Nanobody mutations against an HPr family phosphocarrier protein

A methionine, with its long, flexible, oily side chain, sits in a short helix of the target, an HPr family phosphocarrier protein from Acetobacteraceae. The binder is a nanobody that covers this helix and the neighbouring loops and strands. None of these designs has been made or assayed, so all structures and outcomes are computed rather than measured.

Target sequence: MSQDLFVRELRIVNRLGLHARAAAKLVTTAEGYEAETTVERAGNVVSALSIMGLMMLGAGEGETILVRSHGQQAREALEAVVALISDGFGERD

Starting binder sequence: QVQLQESGGGTVQPGGSLKLSCSAAPEFISRLTTMGWFRQAPGQEREFVAGIFLRSGSTYYADSVKGRFTISRDNAMNAVYLQMNSVKAEDTAVYYCAAEIRLSSSSPLGFQIYWGQGTQVTVSS

Predicted complex (target, then binder):
């Protein structure tokens, strides 16, 4: 029974959105955990470990994404990814 | 192991057209999610060119190729094509096909990206 599924809906807050540098930070954050993390926008689901997939979502400022984590460290992974996104990927606009 | 077969590279004149193809083995169709193209010119980092979400058909392009290149998928959803129009000297690069595949449901990573061997595109001056 997969009770280690965690989901959070987020709004992109940085001006440039989920661009190449932001996507690379998300990959680095997600790869540090024993969990499968995905990001969804507009019905397209991509791995949080794929810079190509993350950029292809085209998530810009103000747009909503869904983040899901499954696995042994799913809660920790989700919280880390949520913190990164909520901090605007460390970008001050 | 997923293997990608690329084809269509070659030499083309500025302003001309070229079509690249990339396919994955049919047994991976149910797990393929995204396919696309990257390119790498000598002395530069590999850069994204174009990609497509196979199920939805949604596409994304790098600004440098938008309006000139078109990515499309076949009906079986295991191959993509890159139509390159109005090519410029700066399009000269090795073009790499990439595919993202959903691993078995028990994998902690869940997804894996696979790369082709690359195909050379040369825009003659």
């Amino acid at each position: 029974m997969s009770q280690d599924l965690f989901v959070r809906e987020l709004r992109i807050v940085n001006r440039l959105g989920l661009h190449a540098r932001a996507a690379a930070k998300l990959v680095t954050t997600a790869e540090g955990y024993e969990a499968e993390t995905t990001v969804e926008r507009a019905g397209n689901v991509v791995s949080a470990l794929s810079i190509m997939g993350l950029m292809m979502l085209g998530a810009g400022e103000g747009e909503t994404i869904l983040v899901r984590s499954h696995g042994q460290q799913a809660r920790e992974a989700l919280e880390a990814v949520v913190a990164l996104i909520s901090d605007g990927f460390g970008e001050r606009d | 192991q997923v293997q990608l077969q690329e084809s269509g590279g070659g030499t083309v004149q500025p302003g001309g057209s070229l079509k690249l193809s990339c396919s994955a083995a049919p047994e991976f169709i149910s797990r393929l999610t995204t396919m696309g193209w990257f390119r790498q010119a000598p002395g530069q980092e590999r850069e994204f060119v174009a990609g497509i979400f196979l199920r939805s058909g949604s596409t994304y392009y790098a600004d440098s190729v938008k309006g000139r290149f078109t990515i499309s998928r076949d009906n079986a959803m295991n191959a993509v094509y890159l139509q390159m129009n109005s090519v410029k000297a700066e399009d000269t690069a090795v073009y790499y096909c990439a595919a993202e595949i959903r691993l078995s449901s028990s994998s902690p990573l869940g997804f894996q990206i696979y790369w082709g061997q690359g195909t050379q595109v040369t825009v003659s001056s």

Numbering runs sequentially along each chain and follows no antibody scheme. The methionine is target M52, with M55 and M56 in the same helix. Each design mutates the running best, initially the starting binder.

1. Problem: Is the F111->Y variant predicted to bind the target more tightly than the running best? Solution: Yes, more tightly. In the binder's CDR3, F111 lies against target T38 and S47. Tyrosine leaves T38, keeps S47 and reaches L49 and S50. Elsewhere, binder F53 and Y60 gain target G53 and G58 respectively, while binder F38 loses target M52. A ring with a polar tip plausibly suits this mix of serine and leucine. Y111 is carried forward.

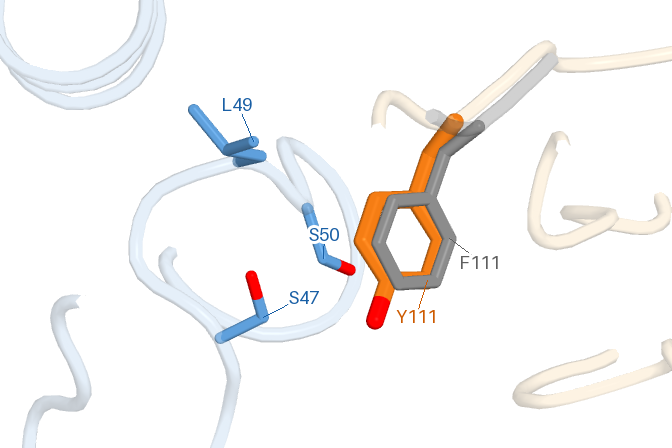
F111->Y beside target S47, L49 and S50, with the old binder laid onto the new pose, the old side chain gray, the new one orange and target residues blue. Here and below, any dashes link polar atoms that lie close in one sampled model; the discussion ignores those that don't recur across predictions.

2. Problem: True or false: the Y111->K/I113->M variant is predicted to bind less tightly than the running best. Solution: True, less tightly. These CDR3 mutations replace the ring against target S47, L49 and S50 and the branched side chain against target M52. The variant cannot be placed reliably, so its contacts are unknown. Flexible replacements may fit less snugly, but neither can be blamed individually.

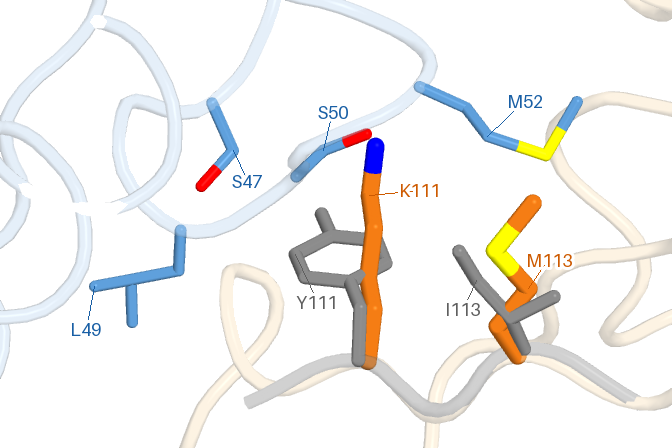
Y111->K/I113->M, laid onto the earlier design's pose, near target S47, L49, S50 and M52.

3. Problem: Is the interaction with the target likely to be reinforced by G36->P? Solution: No, it is predicted to be severely undermined. Binder G36, in CDR1, only grazes target M52, and the proline variant has no dependable pose. Proline restricts the backbone and removes its amide hydrogen, so it may disturb the nanobody's own structure.

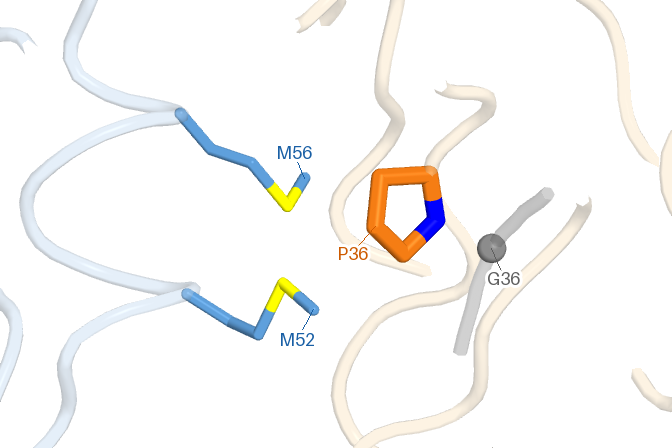
G36->P with target M52 and M56.

4. Problem: Would F53->Y be expected to make this binder worse at binding the target or better? Solution: Better. In CDR2, F53 rests against target V46, G53 and M56. Tyrosine keeps these contacts and adds a hydrogen bond to the backbone of target G53. The hydroxyl probably helps by finding a polar partner without displacing the ring. Y53 joins the running best.

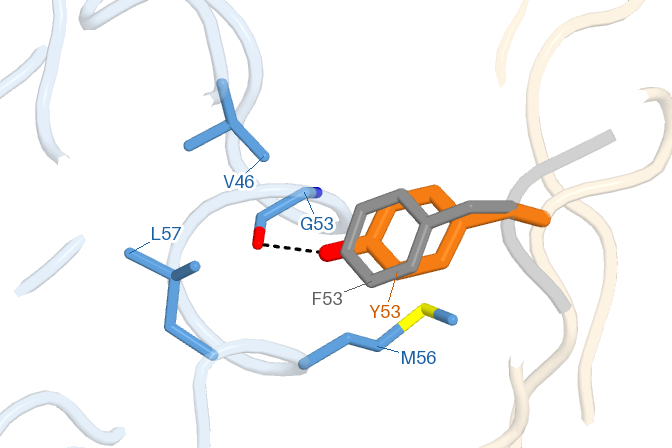
F53->Y with target V46, G53, M56 and L57.

5. Problem: How would you characterise the predicted impact of Y60->R on the bound state? Solution: It is destabilised. Binder Y60, in CDR2, lies against target M56 and G58. Arginine keeps M56 but trades G58 for a hydrogen bond to target N44. Binder E45 gains target L16, while binder Y53 loses target V46 and G53, hydrogen bond included. In this setting, the new contacts apparently fail to repay the losses.

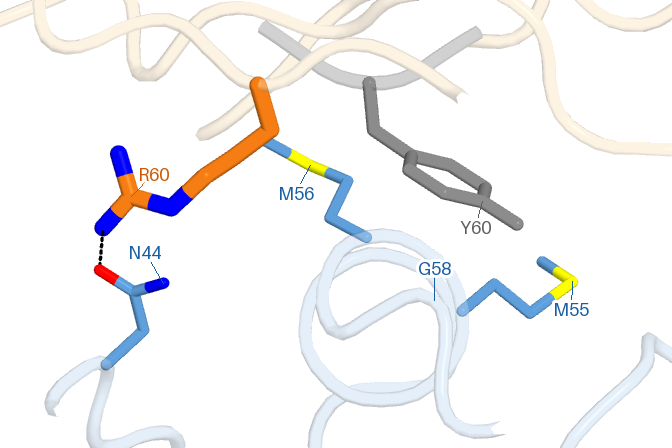
Y60->R with target N44, M55, M56 and G58.

6. Problem: Were the binder to carry Y60->L, how would it fare relative to the running best? Solution: Much worse, by prediction. Leucine touches target N44 and M56 but misses G58. Binder Y53 also loses its packing against target G53, and binder P108 leaves target L49. Although leucine is a natural partner for methionine, it may be too short to span this part of the site.

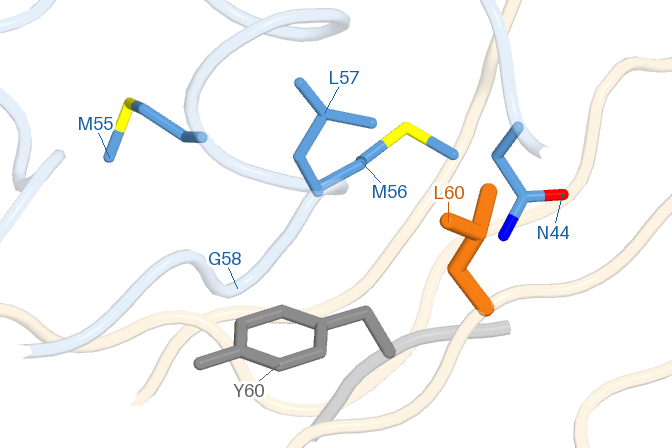
Y60->L with target N44, M55, M56, L57 and G58.

7. Problem: Is the Y111->R variant expected to bind more tightly than the running best? Solution: No, far less tightly. The tyrosine against target S47, L49 and S50 is removed, and no trustworthy pose emerges. A flexible, charged side chain seems a poor substitute for a ring on this uncharged patch, consistent with the lysine in design 2.

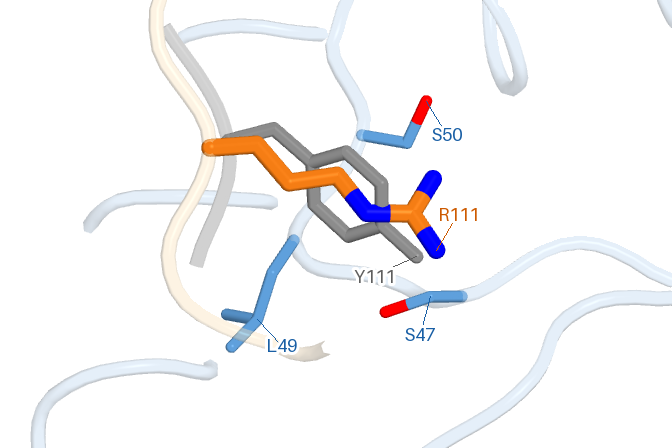
Y111->R, laid onto the earlier design's pose, near target S47, L49 and S50.

8. Problem: True or false: the Y60->K variant is modelled as binding less tightly than the running best. Solution: True. Lysine keeps target M56 but gives up G58. As with leucine, binder Y53 loses its packing against target G53, and binder P108 loses target L49. Every replacement at position 60 so far has forfeited G58, suggesting that reaching this loop matters.

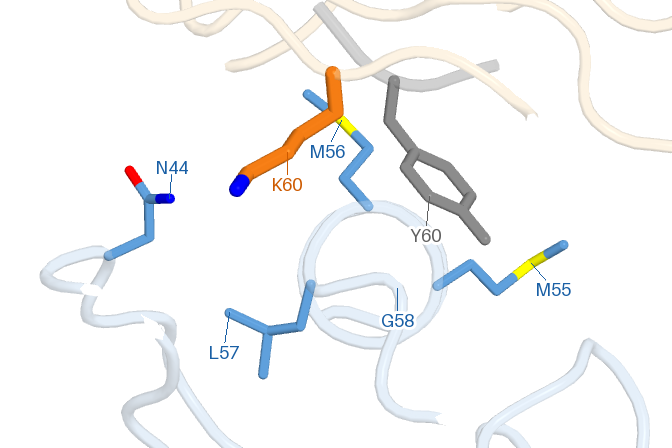
Y60->K with target N44, M55, M56, L57 and G58.

9. Problem: Is A98->G likely to reinforce the interaction with the target? Solution: No, it is likely to undermine it. Binder A98, at the base of CDR3, sits against target M52, whereas glycine hardly reaches it. Binder F38 regains M52, but binder Y53 loses its packing against target G53. Removing the methyl group probably loosens the fit around the methionine.

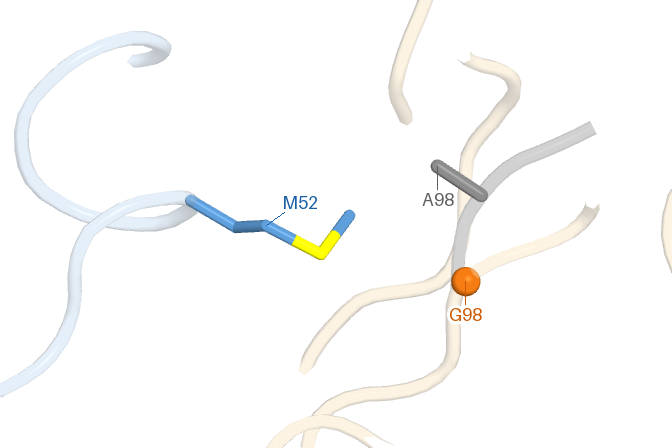
A98->G with target M52.

10. Problem: Hypothetically, would Y111->L make binding worse or better? Solution: Far worse, according to the prediction. Leucine retains target S50 but loses S47 and L49. Across the interface, binder Y53 loses both its packing and its hydrogen bond at target G53, and binder Y60 loses target G58. Hydrophobicity alone seems insufficient at position 111, where tyrosine's broad ring may help seat the whole binder.

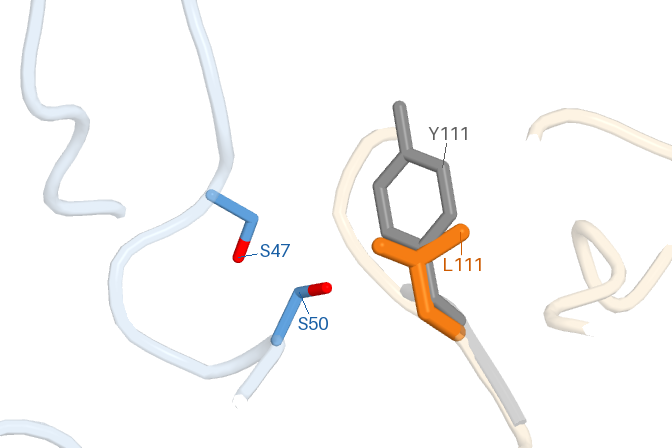
Y111->L near target S47 and S50, with the old binder laid onto the new pose.

11. Problem: What is the computed impact of S58->R/Y60->R on the bound state? Solution: It is greatly stabilised. Binder R60 keeps tyrosine's contacts with target M56 and G58 and adds a hydrogen bond to the backbone of target M55. Arginine suits the carbonyls typically exposed at a helix end. Binder F38 regains target M52, though binder Y53 loses target V46 and G53, including the hydrogen bond. Design 5 differs only in having serine at 58, so R58 makes the difference when R60 is present. Yet R58, like S58, only brushes target N44 and M56. It may steer R60 indirectly, but its contacts do not explain the gain. Both mutations are carried forward.

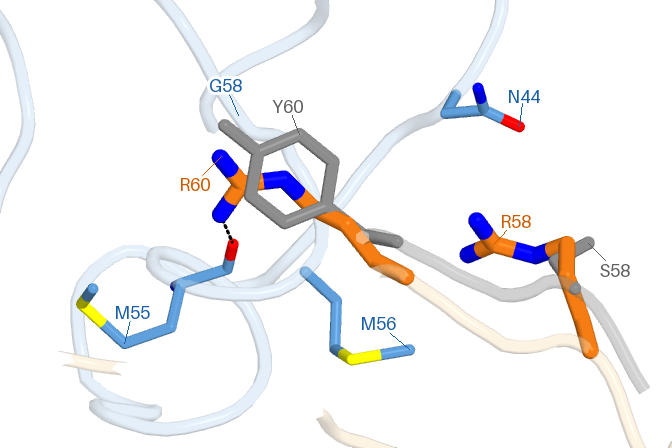
S58->R/Y60->R with target N44, M55, M56 and G58.

12. Problem: With R60->L/I113->M, how would the binder be expected to fare against the running best? Solution: Much worse. Binder L60 still meets target M56 and G58, but its side chain cannot hydrogen-bond to the M55 backbone. Binder M113 keeps target M52 while losing isoleucine's contact with target I51. Either loss could matter, and this design does not separate them.

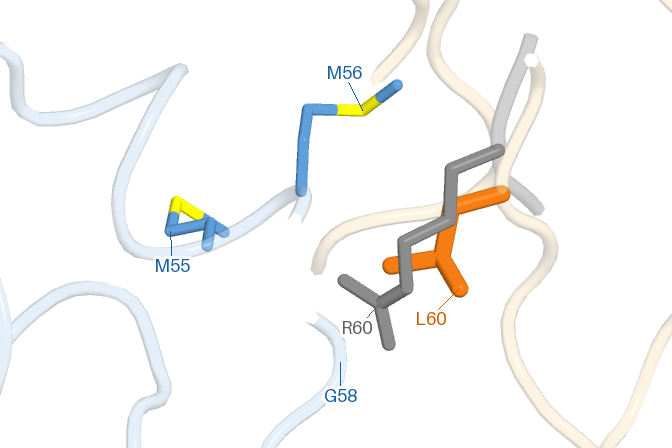
R60->L with target M55, M56 and G58.

13. Problem: Does the T34->Q variant have tighter predicted binding than the running best? Solution: No, much weaker. Binder T34, in CDR1, nestles against target M52 and M56. Glutamine keeps only M52, and binder Y111 loses target S47. A longer side chain ending in a polar amide probably fits poorly between the methionines.

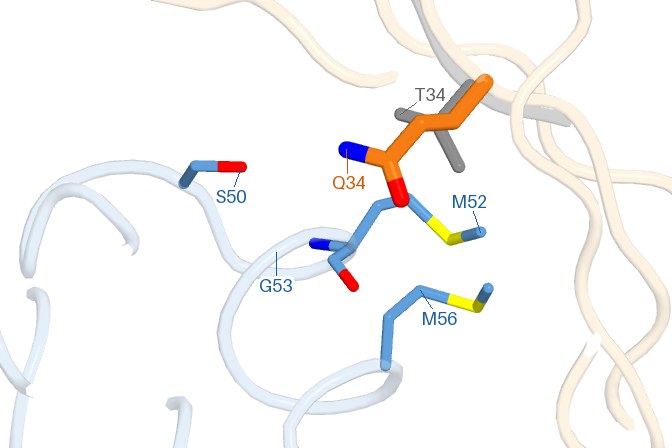
T34->Q with target S50, M52, G53 and M56.

14. Problem: True or false: the R58->K/T59->G variant is expected to bind less tightly than the running best. Solution: True, far less tightly. Binder K58 forms a hydrogen bond to target N44, which arginine only skims, while G59 loses threonine's faint contact with target M56. These changes do not explain so large a drop. Glycine may loosen CDR2, or lysine may lack arginine's indirect effect.

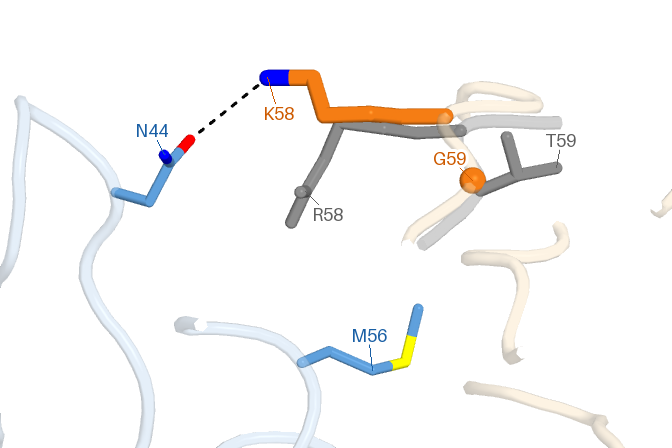
R58->K/T59->G with target N44 and M56.

15. Problem: Is the interaction likely to be reinforced by G51->F? Solution: No, it is likely to be badly undermined. Binder G51, in CDR2, scarcely meets target M52 and M56, whereas phenylalanine presses against both. Binder E45 gains target L16 and binder A98 gains target M52, but binder T34 and Y53 lose target M56, and binder F48 loses target M55. The ring appears to crowd out established contacts by filling space the methionines need.

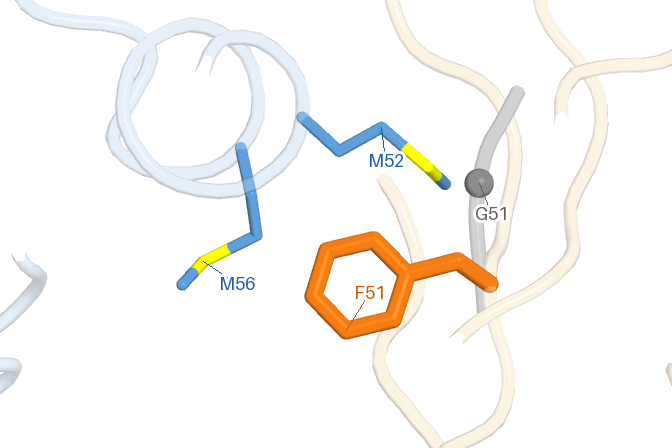
G51->F with target M52 and M56.

16. Problem: Would E100->F/G110->L make predicted binding worse or better? Solution: Far worse. In CDR3, E100 lies against target S50 and M52 and hydrogen-bonds to S50 and the backbone of I51 and M52, while binder G110 just brushes target L49. The variant's pose is too uncertain to read. Phenylalanine cannot replace a carboxylate that appears to cap the start of the helix, though leucine at 110 could also distort the loop.

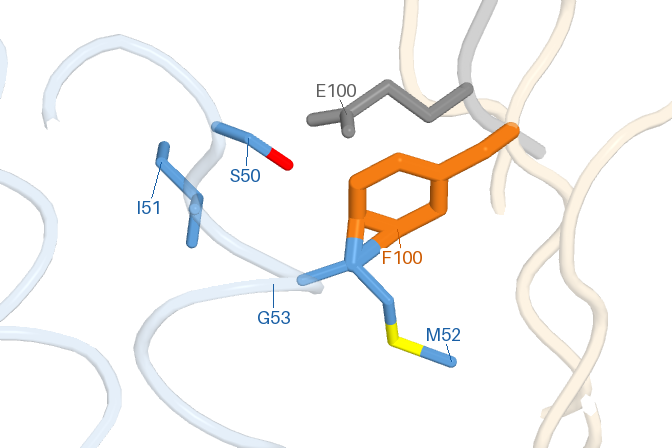
E100->F with target S50, I51, M52 and G53.

17. Problem: How does R60->N/I113->V affect the modelled bound state? Solution: It is strongly destabilised. Binder N60 keeps target M56 but loses G58 and the hydrogen bond to the M55 backbone. Binder V113 only grazes target I51 and M52, where isoleucine fits closely. Binder R58 settles against target N44, apparently without compensating. Both replacements are shorter, so lost reach at either position may be responsible.

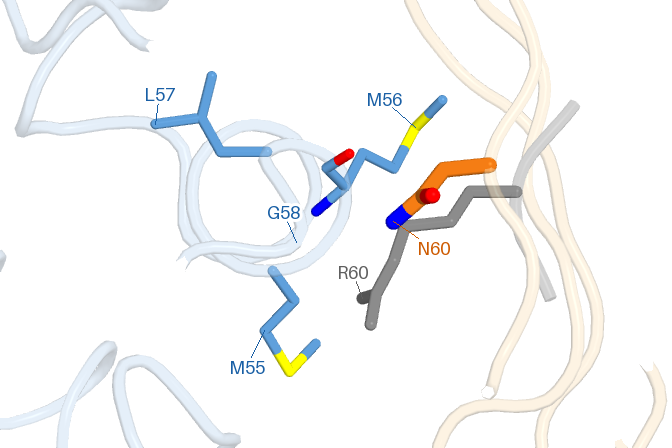
R60->N with target M55, M56, L57 and G58.

The best overall is design 11, which carries F53->Y/S58->R/Y60->R/F111->Y. It is predicted to bind far better than the starting binder, and its interface is modelled with confidence.

Final binder sequence: QVQLQESGGGTVQPGGSLKLSCSAAPEFISRLTTMGWFRQAPGQEREFVAGIYLRSGRTRYADSVKGRFTISRDNAMNAVYLQMNSVKAEDTAVYYCAAEIRLSSSSPLGYQIYWGQGTQVTVSS

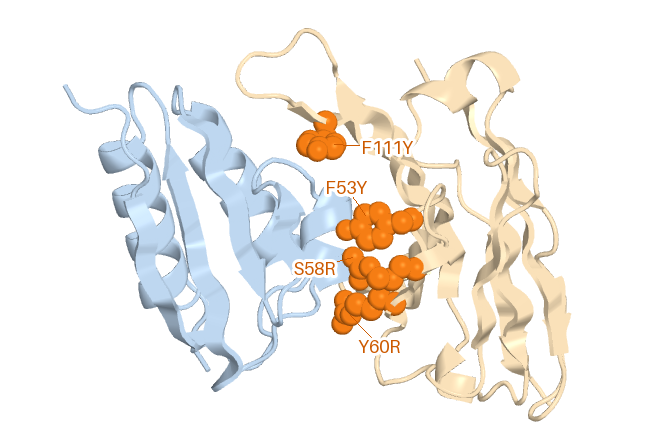
The whole final complex, with the target pale blue, the binder pale orange and side chains that differ from the start as orange spheres.

For this target, the predictions favor a close, largely nonpolar cradle around its M52, M55 and M56. On the binder, that means compact T34 and A98, aromatic F38, F48 and Y53, branched I113, and glycines left at 36 and 51. Tyrosine is preferred to phenylalanine at 53, although its hydrogen bond does not survive in the final design.

Around that cradle, they favor tyrosine at binder 111, against target S47, L49 and S50, and arginine at 60, reaching the target's M55 backbone and G58, provided arginine also occupies 58. Binder E100 appears worth keeping for its hydrogen bonds at the start of the helix, though it was never mutated alone. Binder E45 forms a salt bridge with target R21 and binder P108 meets target A35, E36 and L49, but neither was varied.

The predictions argue against proline at binder 36, bulk at 51, glutamine at 34, glycine at 98, leucine or positive charge at 111, and short side chains at 60. An added contact is no reason to keep a mutation if it displaces the contacts around it.